# Shaping an antibody Fv against a TIGR02450 family Trp-rich protein

The target, a TIGR02450 family Trp-rich protein from Pseudomonadota: MDAMTTKPAPVPRLSPRKLRLSKWTAVAPSNKEKHFLVVELVEPVREGGVVEEIVLEAVHSRRRQTMPWRALTDAASWRQGWL

The starting antibody Fv: VH: EVQLVQSGAEVKKPGASVKVSCKASGYTFTRYYMHWVRQAPGQGLEWIGGINPEDGETKYRRKFQGRVTMTADTSTSTVYMELSSLRSEDTAVYYCTRGTPTPSSSALLYWGQGTLVTVSS VL: DVQVTQSPSSLSASVGDRVTITCRSSQSFSSGPFPSGLSWYLHKPGKAPQLLIYGASWRFSGVPDRFSGSGSGTDFTLTISSLQPEDFATYYCLQVYGGTYTFGQGTKVEIK

Co-folded model of the target and the binder:
């Protein structure tokens, strides 16, 4: 690592088509919802199109929410796995 | 390809009702919420409400509660919005737009072509 | 109910100008780890609204990179870095919370 340049650590690459059934931990939980499972991909209209959104289910409440999959790349909010 | 095709323009008198249809194709109809949005002349976009076609559950904006009814017919993949006790301020273009598998979504990507409803005496 | 206010209500600009439109919600809807349900739309008469930005900052596929979104909490911004002839339209932000959808009142961008 070159100390003369402040290059951020690489963000893990996510493949949205491989996110189904992946496990996630909210860094700052609310409503007693810490652990989540990606239960669905919101499919694009065309085959081979871009997946934009995913459906997460909170393990505790079974409540489902839709969000952009790219939100999972925000390490201040999400960690991969059930930690 | 997702398509939402709406019924044609309507002209109504005050006090009447209108029922606008939205026929969906290109996706699994029951998996996605459907929403209705309108725009009156010279006004902005206004959300009216939404329906889960799987079980028929609805949520309406408070100002429309009691005047709007949304229904879904899974055999024809069609959602309906009926607005009663029409007033001149209900004159607008009405759009259906597909949501996501949950009540909230981050985006509304797919829109019908719009249906003009004119309320005049 | 949530109130969503856009600024300005209208503006006049020339091709090539940088345009900034703001959207303010009456309360913050960032709950826990989920991003804001804030999106931006372009709307021209006789056409359905077109999505530009979703999740406050992500550009929808195919939208030109001159469009960008930013903000969090209650304050959000749409920026058009170099206005093009096809960009003269009315722009709406949309806040989604608890299954309720609230549009801003719109910002009309007119040719100077």
């Amino acid at each position: 690592m070159d100390a003369m340049t402040t290059k951020p650590a690489p963000v893990p690459r996510l493949s949205p088509r491989k996110l189904r059934l992946s496990k996630w931990t909210a860094v700052a939980p609310s409503n007693k919802e810490k652990h989540f499972l990606v239960v669905e991909l919101v499919e694009p209209v065309r085959e081979g199109g871009v997946v934009e959104e995913i459906v997460l289910e909170a393990v505790h409440s079974r409540r489902r929410q839709t969000m952009p999959w790219r939100a999972l790349t925000d390490a201040a909010s999400w960690r991969q796995g059930w930690l | 390809e997702v398509q939402l095709v709406q019924s044609g323009a309507e002209v109504k008198k005050p006090g009447a009702s209108v029922k606008v249809s939205c026929k969906a194709s290109g996706y699994t109809f029951t998996r996605y919420y459907m929403h209705w949005v309108r725009q009156a002349p010279g006004q902005g976009l206004e959300w009216i409400g939404g329906i889960n076609p799987e079980d028929g559950e609805t949520k309406y904006r408070r100002k429309f509660q009691g005047r709007v009814t949304m229904t879904a017919d899974t055999s024809t993949s069609t959602v309906y919005m009926e607005l009663s006790s029409l007033r001149s301020e209900d004159t607008a273009v009405y759009y259906c737009t597909r949501g996501t598998p949950t009540p909230s979504s981050s985006a509304l990507l797919y829109w019908g072509q719009g249906t003009l409803v004119t309320v005049s005496s | 109910d949530v109130q969503v206010t856009q600024s300005p209500s209208s503006l006049s600009a020339s091709v090539g100008d940088r345009v900034t439109i703001t959207c303010r919600s009456s309360q913050s809807f960032s709950s826990g780890p989920f991003p804001s349900g804030l999106s931006w739309y372009l709307h021209k008469p006789g056409k359905a609204p077109q999505l530009l930005i979703y999740g406050a900052s992500w550009r929808f596929s195919g939208v030109p990179d001159r469009f960008s979104g930013s903000g969090s909490g209650t304050d959000f911004t749409l920026t058009i870095s170099s206005l093009q002839p096809e960009d003269f339209a009315t722009y709406y932000c949309l806040q989604v919370y608890g299954g309720t959808y609230t549009f801003g009142q719109g910002t009309k961008v007119e040719i100077k």

At the outset, heavy-chain CDR-H3 lies across target Val55 and the strand running from Arg64 to Pro68, while CDR-H1 meets target Glu40 and Val42. Light-chain CDR-L1 covers a hydrophobic patch around target Phe36, Met67 and Trp78, and CDR-L2 sits beside target Glu52.

Every structure and outcome here is computed, not measured. Residues are numbered sequentially along each chain, without an antibody numbering scheme. Each round edits the incumbent, the best design so far.

## Round 1: heavy-chain S104T + light-chain S61D

Heavy-chain Ser104 in CDR-H3 grazes target Thr66, and light-chain Ser61 in CDR-L2 hydrogen-bonds to target Glu52. The pair comes out ahead in the prediction and becomes the incumbent.

The threonine packs against target Gln65 and hydrogen-bonds to the Thr66 backbone. The aspartate contacts target Val50 and bonds to Glu52 through its backbone, but brings like charges together. Threonine's added methyl group may improve the fit, though neither edit is tested alone.

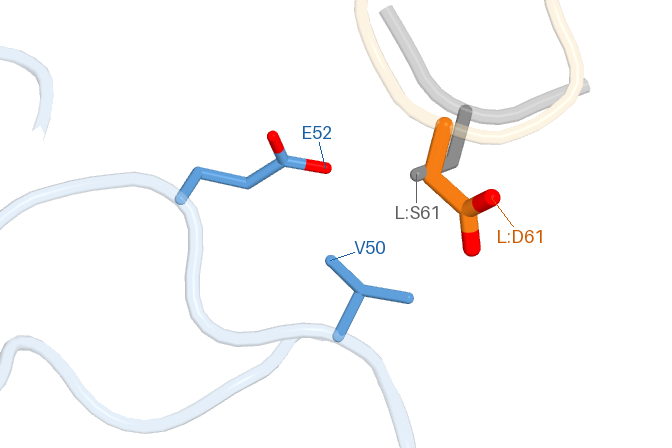
Light-chain S61D near target Val50 and Glu52, with the old side chain gray, the new one orange and target residues blue. Only one of the repeated predictions is pictured each time, with dashes for its possible hydrogen bonds; only those that persist from model to model count as bonds in the text.

## Round 2: light-chain S30Y + P35N

In CDR-L1, light-chain Ser30 has no lasting contact, while Pro35 rests against target Met67, Pro68 and Ala71. The variant ranks far worse and is dropped.

The tyrosine only brushes target Ala28, Ser30 and Asn31, the asparagine finds no partner, and the binder shifts. Losing proline's nonpolar packing probably hurts in this setting.

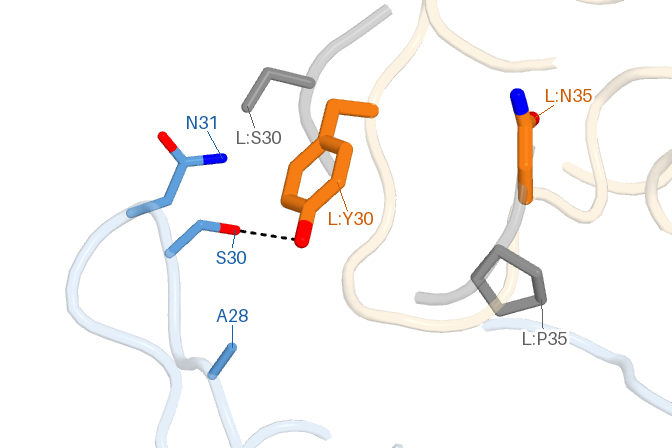
Light-chain S30Y + P35N with target Ala28, Ser30 and Asn31, the old binder overlaid on the new pose.

## Round 3: light-chain D61S + V96L

Light-chain Asp61 touches target Val50 and Glu52, whereas light-chain Val96 in CDR-L3 makes no steady contact. The ranking is essentially unchanged, so the incumbent stays.

The restored serine hydrogen-bonds to target Glu52, and the leucine remains uninvolved. This hints that heavy-chain Thr104 matters more than the aspartate in round 1.

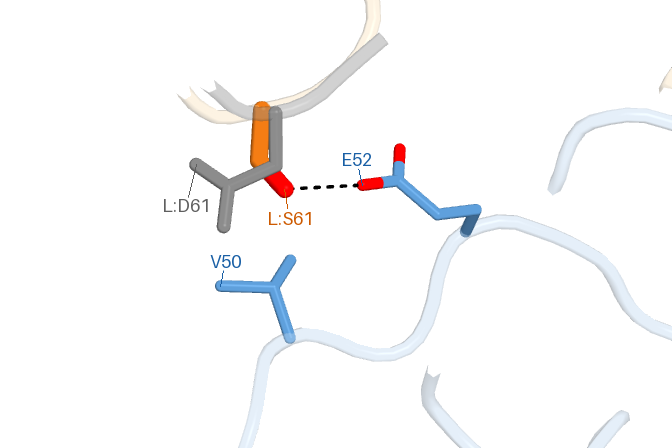
Light-chain D61S beside target Val50 and Glu52.

## Round 4: light-chain P33W + P35M

Light-chain Pro33 lies against target Ala26 and Trp78, and light-chain Pro35 against target Met67, Pro68 and Ala71. Replacing both is computed to be unfavorable, and the prolines stay.

The tryptophan spreads widely, reaching target Glu33, Phe36, Leu56 and Arg63 among others. However, the methionine holds no contact, and light-chain Phe34 leaves target Trp78. A larger footprint may not repay the loss of prolines that shape the loop.

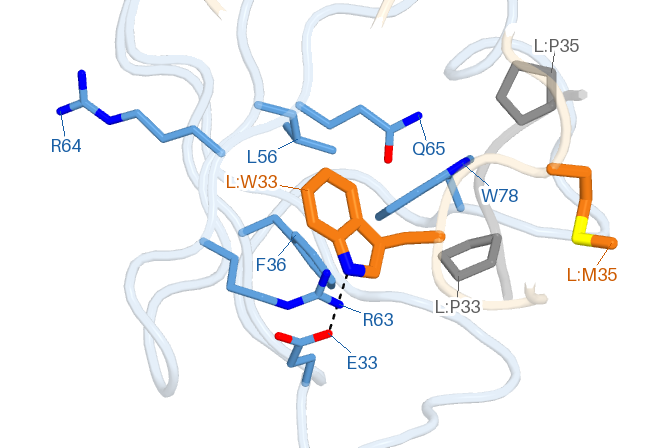
Light-chain P33W + P35M with target residues including Glu33, Phe36 and Trp78.

## Round 5: heavy-chain L109F + light-chain S30Y

Heavy-chain Leu109 in CDR-H3 touches target Val45, while light-chain Ser30 lacks a partner. These edits are predicted to stabilize the complex and are carried forward.

The phenylalanine packs against target Glu52 and Glu53. Elsewhere, heavy-chain Val2 gains a backbone hydrogen bond with target Val45, and heavy-chain Thr28 bonds to target Glu43. Since the tyrosine has no steady contact, the phenylalanine is the likelier contributor.

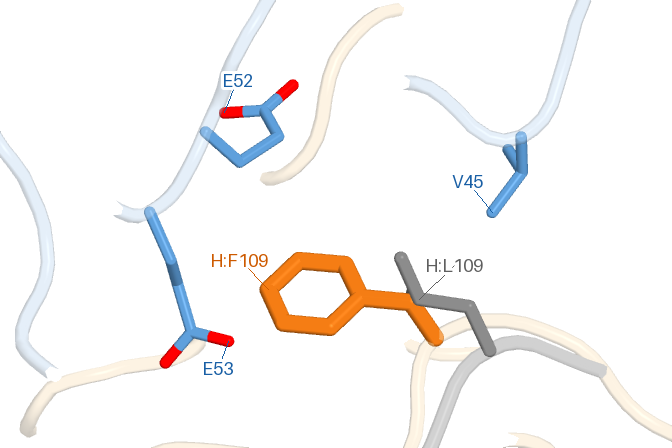
Heavy-chain L109F with target Val45, Glu52 and Glu53.

## Round 6: light-chain P35N + D61S

Light-chain Pro35 still covers target Met67, Pro68 and Ala71, while light-chain Asp61 now only skims target Val50 and Glu52. The pair comes out behind in the prediction and is set aside.

The binder moves, leaving the asparagine at the edge of target Gln65 and the serine at the edge of Glu52. As in round 2, proline's packing seems to be lost without adequate replacement.

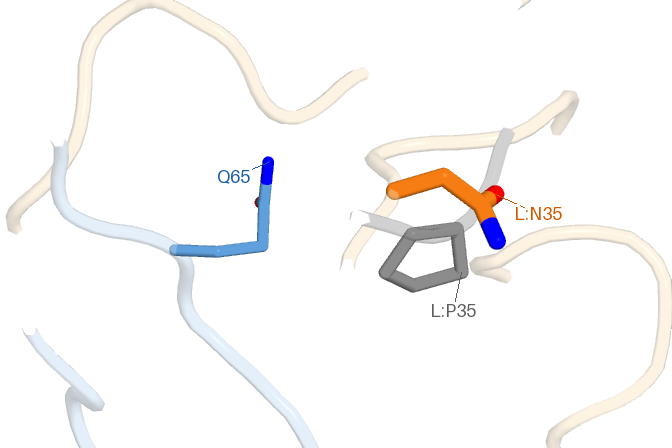
Light-chain P35N near target Gln65, the old binder overlaid on the new pose.

## Round 7: heavy-chain T28S + R31K + light-chain Y54Q + F60I

In CDR-H1, heavy-chain Thr28 hydrogen-bonds to target Glu43 and heavy-chain Arg31 forms a salt bridge with target Glu40. Light-chain framework Tyr54 bonds to target Glu52 and Arg70, and light-chain Phe60 leans on that same glutamate. The combination is expected to reduce affinity and is not kept.

Lysine preserves the salt bridge and isoleucine the packing, but serine and glutamine lose their predecessors' hydrogen bonds. Those losses are plausible causes, though the edits cannot be separated.

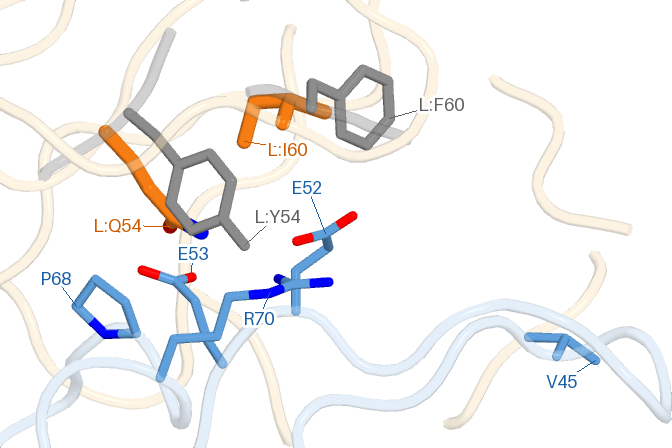
Light-chain Y54Q + F60I with target Val45, Glu52, Glu53, Pro68 and Arg70.

## Round 8: heavy-chain P103K + light-chain P35N + D61S + G98S

Heavy-chain Pro103 in CDR-H3 and light-chain Gly98 in CDR-L3 have no steady contacts. Light-chain Pro35 and Asp61 sit as they do before round 6. The variant ranks far better and becomes the incumbent.

In a shifted pose, the lysine packs along target Arg64 despite their like charges, perhaps through its hydrocarbon stem. The asparagine's backbone bonds to target Gln65, light-chain Ser61 touches target Glu52, and light-chain Ser98 stays unengaged. Because P35N + D61S alone ranks worse on the same incumbent, P103K, G98S or both make the difference, possibly by supporting the new pose.

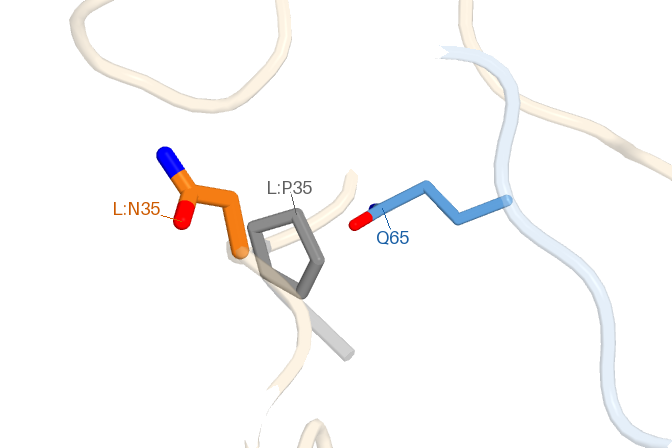
Light-chain P35N beside target Gln65, the old binder overlaid on the new pose.

## Round 9: heavy-chain T100N + T104M + S106H + light-chain N35Q

Heavy-chain Thr100 packs against target Thr66, which heavy-chain Ser106 grazes. Heavy-chain Thr104 bonds to that same threonine and nestles against target Val55, Arg64 and Gln65, while light-chain Asn35 bonds to target Gln65. The edits are computed to be strongly unfavorable and are discarded.

No reliable pose emerges, so new contacts cannot be assigned. Larger side chains may crowd CDR-H3 against the target strand.

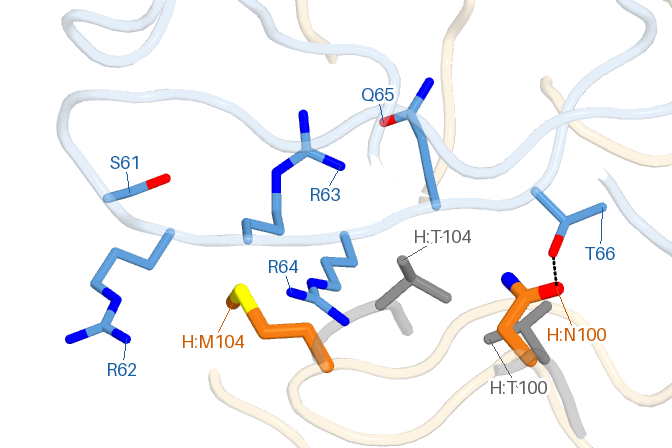
Heavy-chain T100N + T104M with target Ser61 through Thr66, the old binder overlaid on the new pose.

## Round 10: heavy-chain P101Y + light-chain W58F

Heavy-chain Pro101 sits against target Val42, Val55 and Thr66. Light-chain Trp58 in CDR-L2 spans target Gln65, Met67, Pro68 and Ala71. The prediction puts this variant far behind, leaving the incumbent in place.

The tyrosine reaches target Glu40 and Glu43, but the binder shifts and the heavy-chain N-terminus loses bonds to target Val45 and Arg46. The smaller phenylalanine gives up target Gln65 and Met67. Either change in size could disturb the fit.

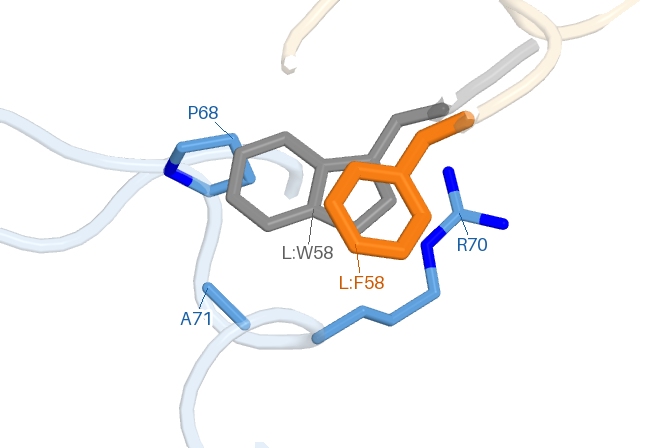
Light-chain W58F with target Pro68, Arg70 and Ala71, the old binder overlaid on the new pose.

## Round 11: heavy-chain T104D + light-chain N35P

Heavy-chain Thr104 engages target Val55 and Arg64 through Thr66, and the light-chain Asn35 backbone bonds to target Gln65. The pair is predicted to destabilize the complex greatly and is rejected.

Both new residues merely graze target Gln65, and heavy-chain Lys103 leaves target Arg64. Aspartate is probably costly to bury here, and proline does not recover its earlier packing.

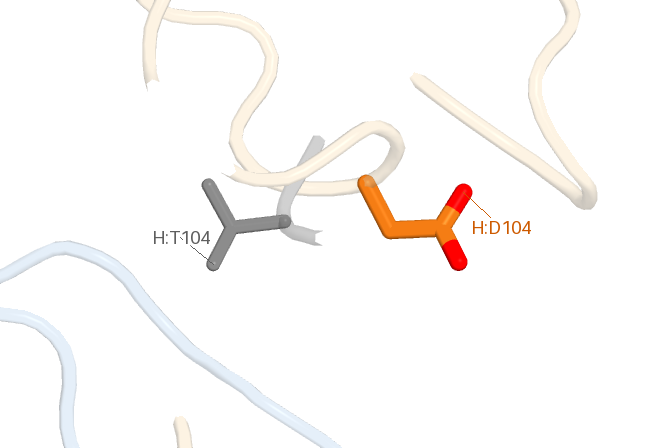
Heavy-chain T104D, the old binder overlaid on the new pose, with no target residue near enough to draw.

## Round 12: heavy-chain F109H + light-chain Y30R

Heavy-chain Phe109 packs against target Glu53 and Thr66. Light-chain Tyr30 now hydrogen-bonds to target Ser30 and Glu33 and lies against Asn31 and Arg63. The variant ranks worse, so both aromatics remain.

The histidine bonds to target Glu53 and the arginine to target Asn31, but the ring packing disappears. These polar contacts appear to be poor compensation.

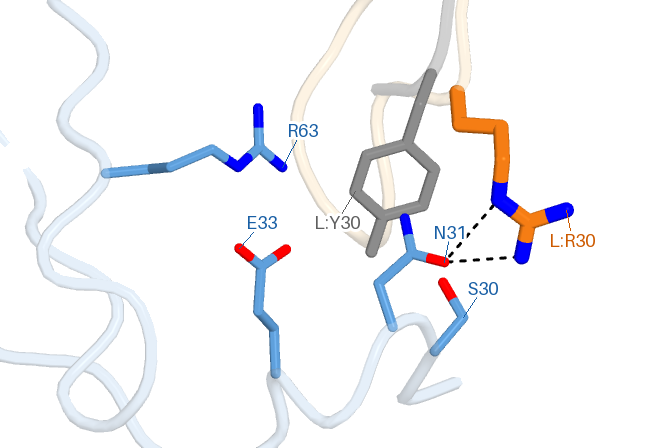
Light-chain Y30R with target Ser30, Asn31, Glu33 and Arg63.

## Round 13: heavy-chain P101Y + T104L

Heavy-chain Pro101 and Thr104 both contact target Val55 and Thr66. Their replacement is expected to reduce affinity sharply, and the incumbent stands.

The binder's placement is too uncertain to read contacts from. Together with rounds 9 and 10, this suggests that CDR-H3 has little room for bulk at these positions.

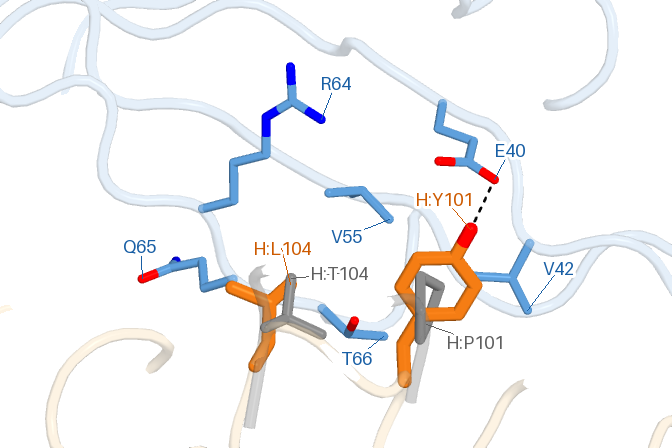
Heavy-chain P101Y + T104L with target Glu40, Val42, Val55 and Arg64 through Thr66.

## Round 14: heavy-chain T100D + light-chain F60Y

Heavy-chain Thr100 rests on target Thr66, and light-chain Phe60 lightly touches target Glu53. This pair ranks far worse and is dropped.

The aspartate hydrogen-bonds to target Thr66, but the pose changes and heavy-chain Pro101 loses that residue. The tyrosine remains peripheral. Placing a charge at a packed position is the likelier problem.

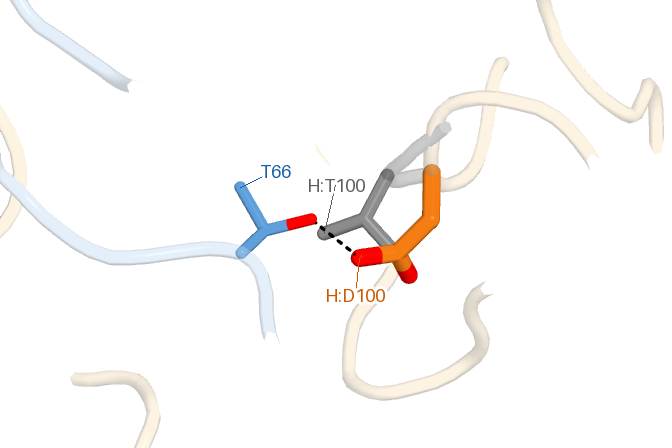
Heavy-chain T100D beside target Thr66.

## Round 15: heavy-chain K103P + light-chain S31D

Heavy-chain Lys103 lies along target Arg64, and the backbone of light-chain Ser31 bonds to target Arg63. The edits are computed to be highly unfavorable, and neither is kept.

The aspartate gains a salt bridge with target Arg63, but the proline has no partner, and heavy-chain packing on target Glu43, Val45 and Arg46 thins. This fits a role for the lysine in round 8, although the aspartate could also be responsible.

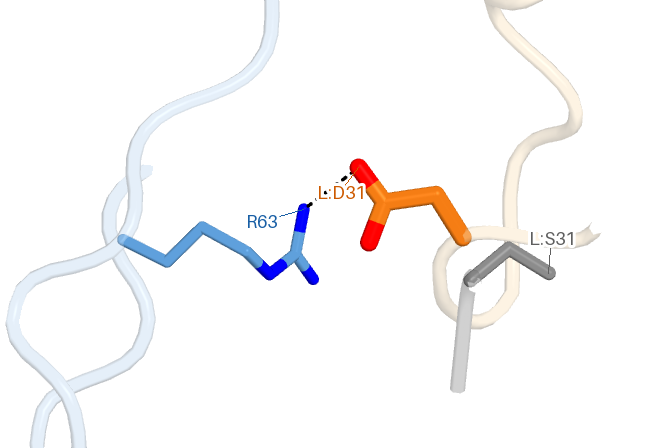
Light-chain S31D beside target Arg63.

## Round 16: light-chain Y30G + F34R

Light-chain Tyr30 holds the target loop around Glu33, while light-chain Phe34 sits among target Phe36, Leu56, Met67 and Arg63 through Gln65. A large destabilization of the complex is predicted, so the incumbent is retained.

The glycine has no steady contact, the arginine only skims target Gln65, and neighboring CDR-L1 contacts fall away. The rings probably anchor this loop, and a charged side chain seems ill suited to the hydrophobic patch.

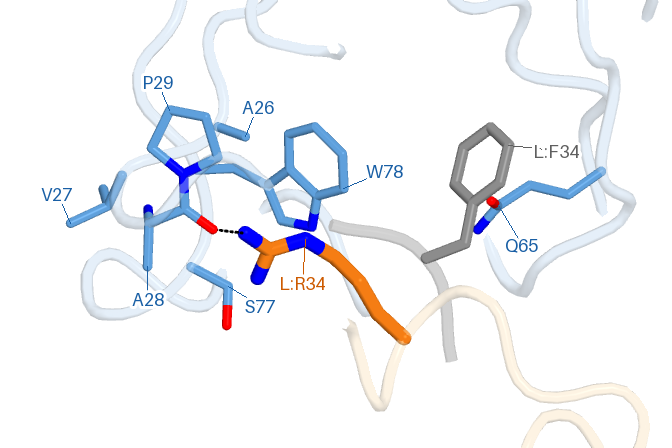
Light-chain F34R with target residues including Ala26, Gln65 and Trp78.

## Round 17: heavy-chain R31T + S106D + Y110F + light-chain N35D

Heavy-chain Arg31 forms salt bridges with target Glu40 and Glu43. Heavy-chain Ser106 brushes target Thr66, heavy-chain Tyr110 meets target Val45, and light-chain Asn35 bonds to target Gln65. The set comes out far behind in the prediction and is discarded.

The threonine loses the salt bridges, while the phenylalanine keeps its packing. Heavy-chain Asp106 bonds to target Gln65 and Thr66, and light-chain Asp35 pairs with target Arg63, but light-chain Tyr30 loses loop contacts. The new polar bonds apparently cannot offset the weakened anchors.

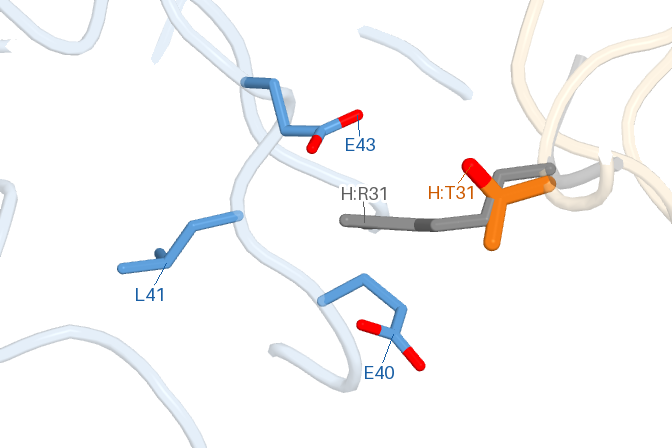
Heavy-chain R31T with target Glu40, Leu41 and Glu43.

## Round 18: heavy-chain T104S + light-chain N35G

Heavy-chain Thr104 touches target Val55 as well as Arg64 through Thr66, and light-chain Asn35 bonds to target Gln65. The variant ranks worse and is not adopted.

The serine keeps the strand contacts but loses target Val55, suggesting a job for threonine's methyl group. The glycine loses the backbone bond, perhaps by loosening the loop, so either edit may contribute.

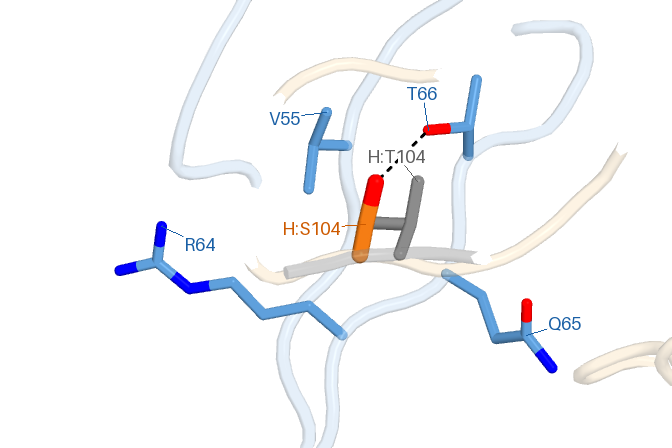
Heavy-chain T104S with target Val55, Arg64, Gln65 and Thr66.

## What this target wants from a binder

The best design comes from round 8 and ranks far better than the start. It carries heavy-chain P103K + S104T + L109F and light-chain S30Y + P35N + G98S, with light-chain position 61 back at serine.

Its sequence: VH: EVQLVQSGAEVKKPGASVKVSCKASGYTFTRYYMHWVRQAPGQGLEWIGGINPEDGETKYRRKFQGRVTMTADTSTSTVYMELSSLRSEDTAVYYCTRGTPTKTSSALFYWGQGTLVTVSS VL: DVQVTQSPSSLSASVGDRVTITCRSSQSFYSGPFNSGLSWYLHKPGKAPQLLIYGASWRFSGVPDRFSGSGSGTDFTLTISSLQPEDFATYYCLQVYSGTYTFGQGTKVEIK

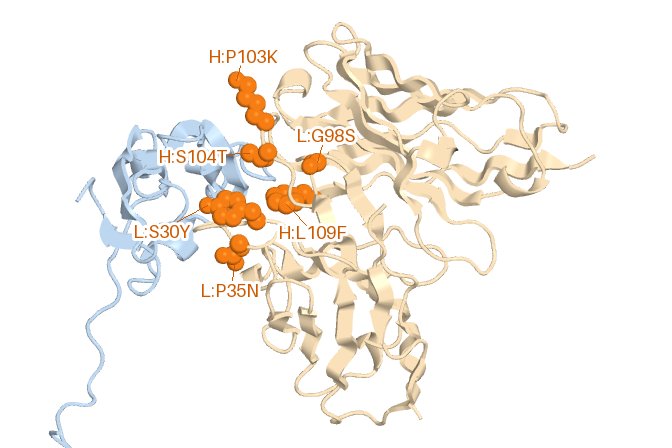
The final complex, with the target pale blue, the binder pale orange and side chains that differ from the start as orange spheres.

The predictions favor compact, uncharged heavy-chain Thr100, Pro101 and Thr104 against the target surface around Val55 and Thr66. They also favor a long side chain, heavy-chain Lys103, along target Arg64, and a positive one, heavy-chain Arg31, between target Glu40 and Glu43.

Aromatic rings are favored around this center: heavy-chain Phe109 by target Glu53, light-chain Tyr30 on the target Glu33 loop, light-chain Phe34 on target Phe36 and Leu56, and light-chain Trp58 over target Met67 and Pro68. Light-chain position 35 appears to depend on context, with proline preferred in the earlier pose and asparagine in the later one.

Because the edits come in groups, these preferences are inferences. The predictions argue against bulk or negative charge at heavy-chain positions 100, 101 and 104, against removing the CDR-H1 salt bridges, and against trading broad aromatic packing for isolated polar contacts.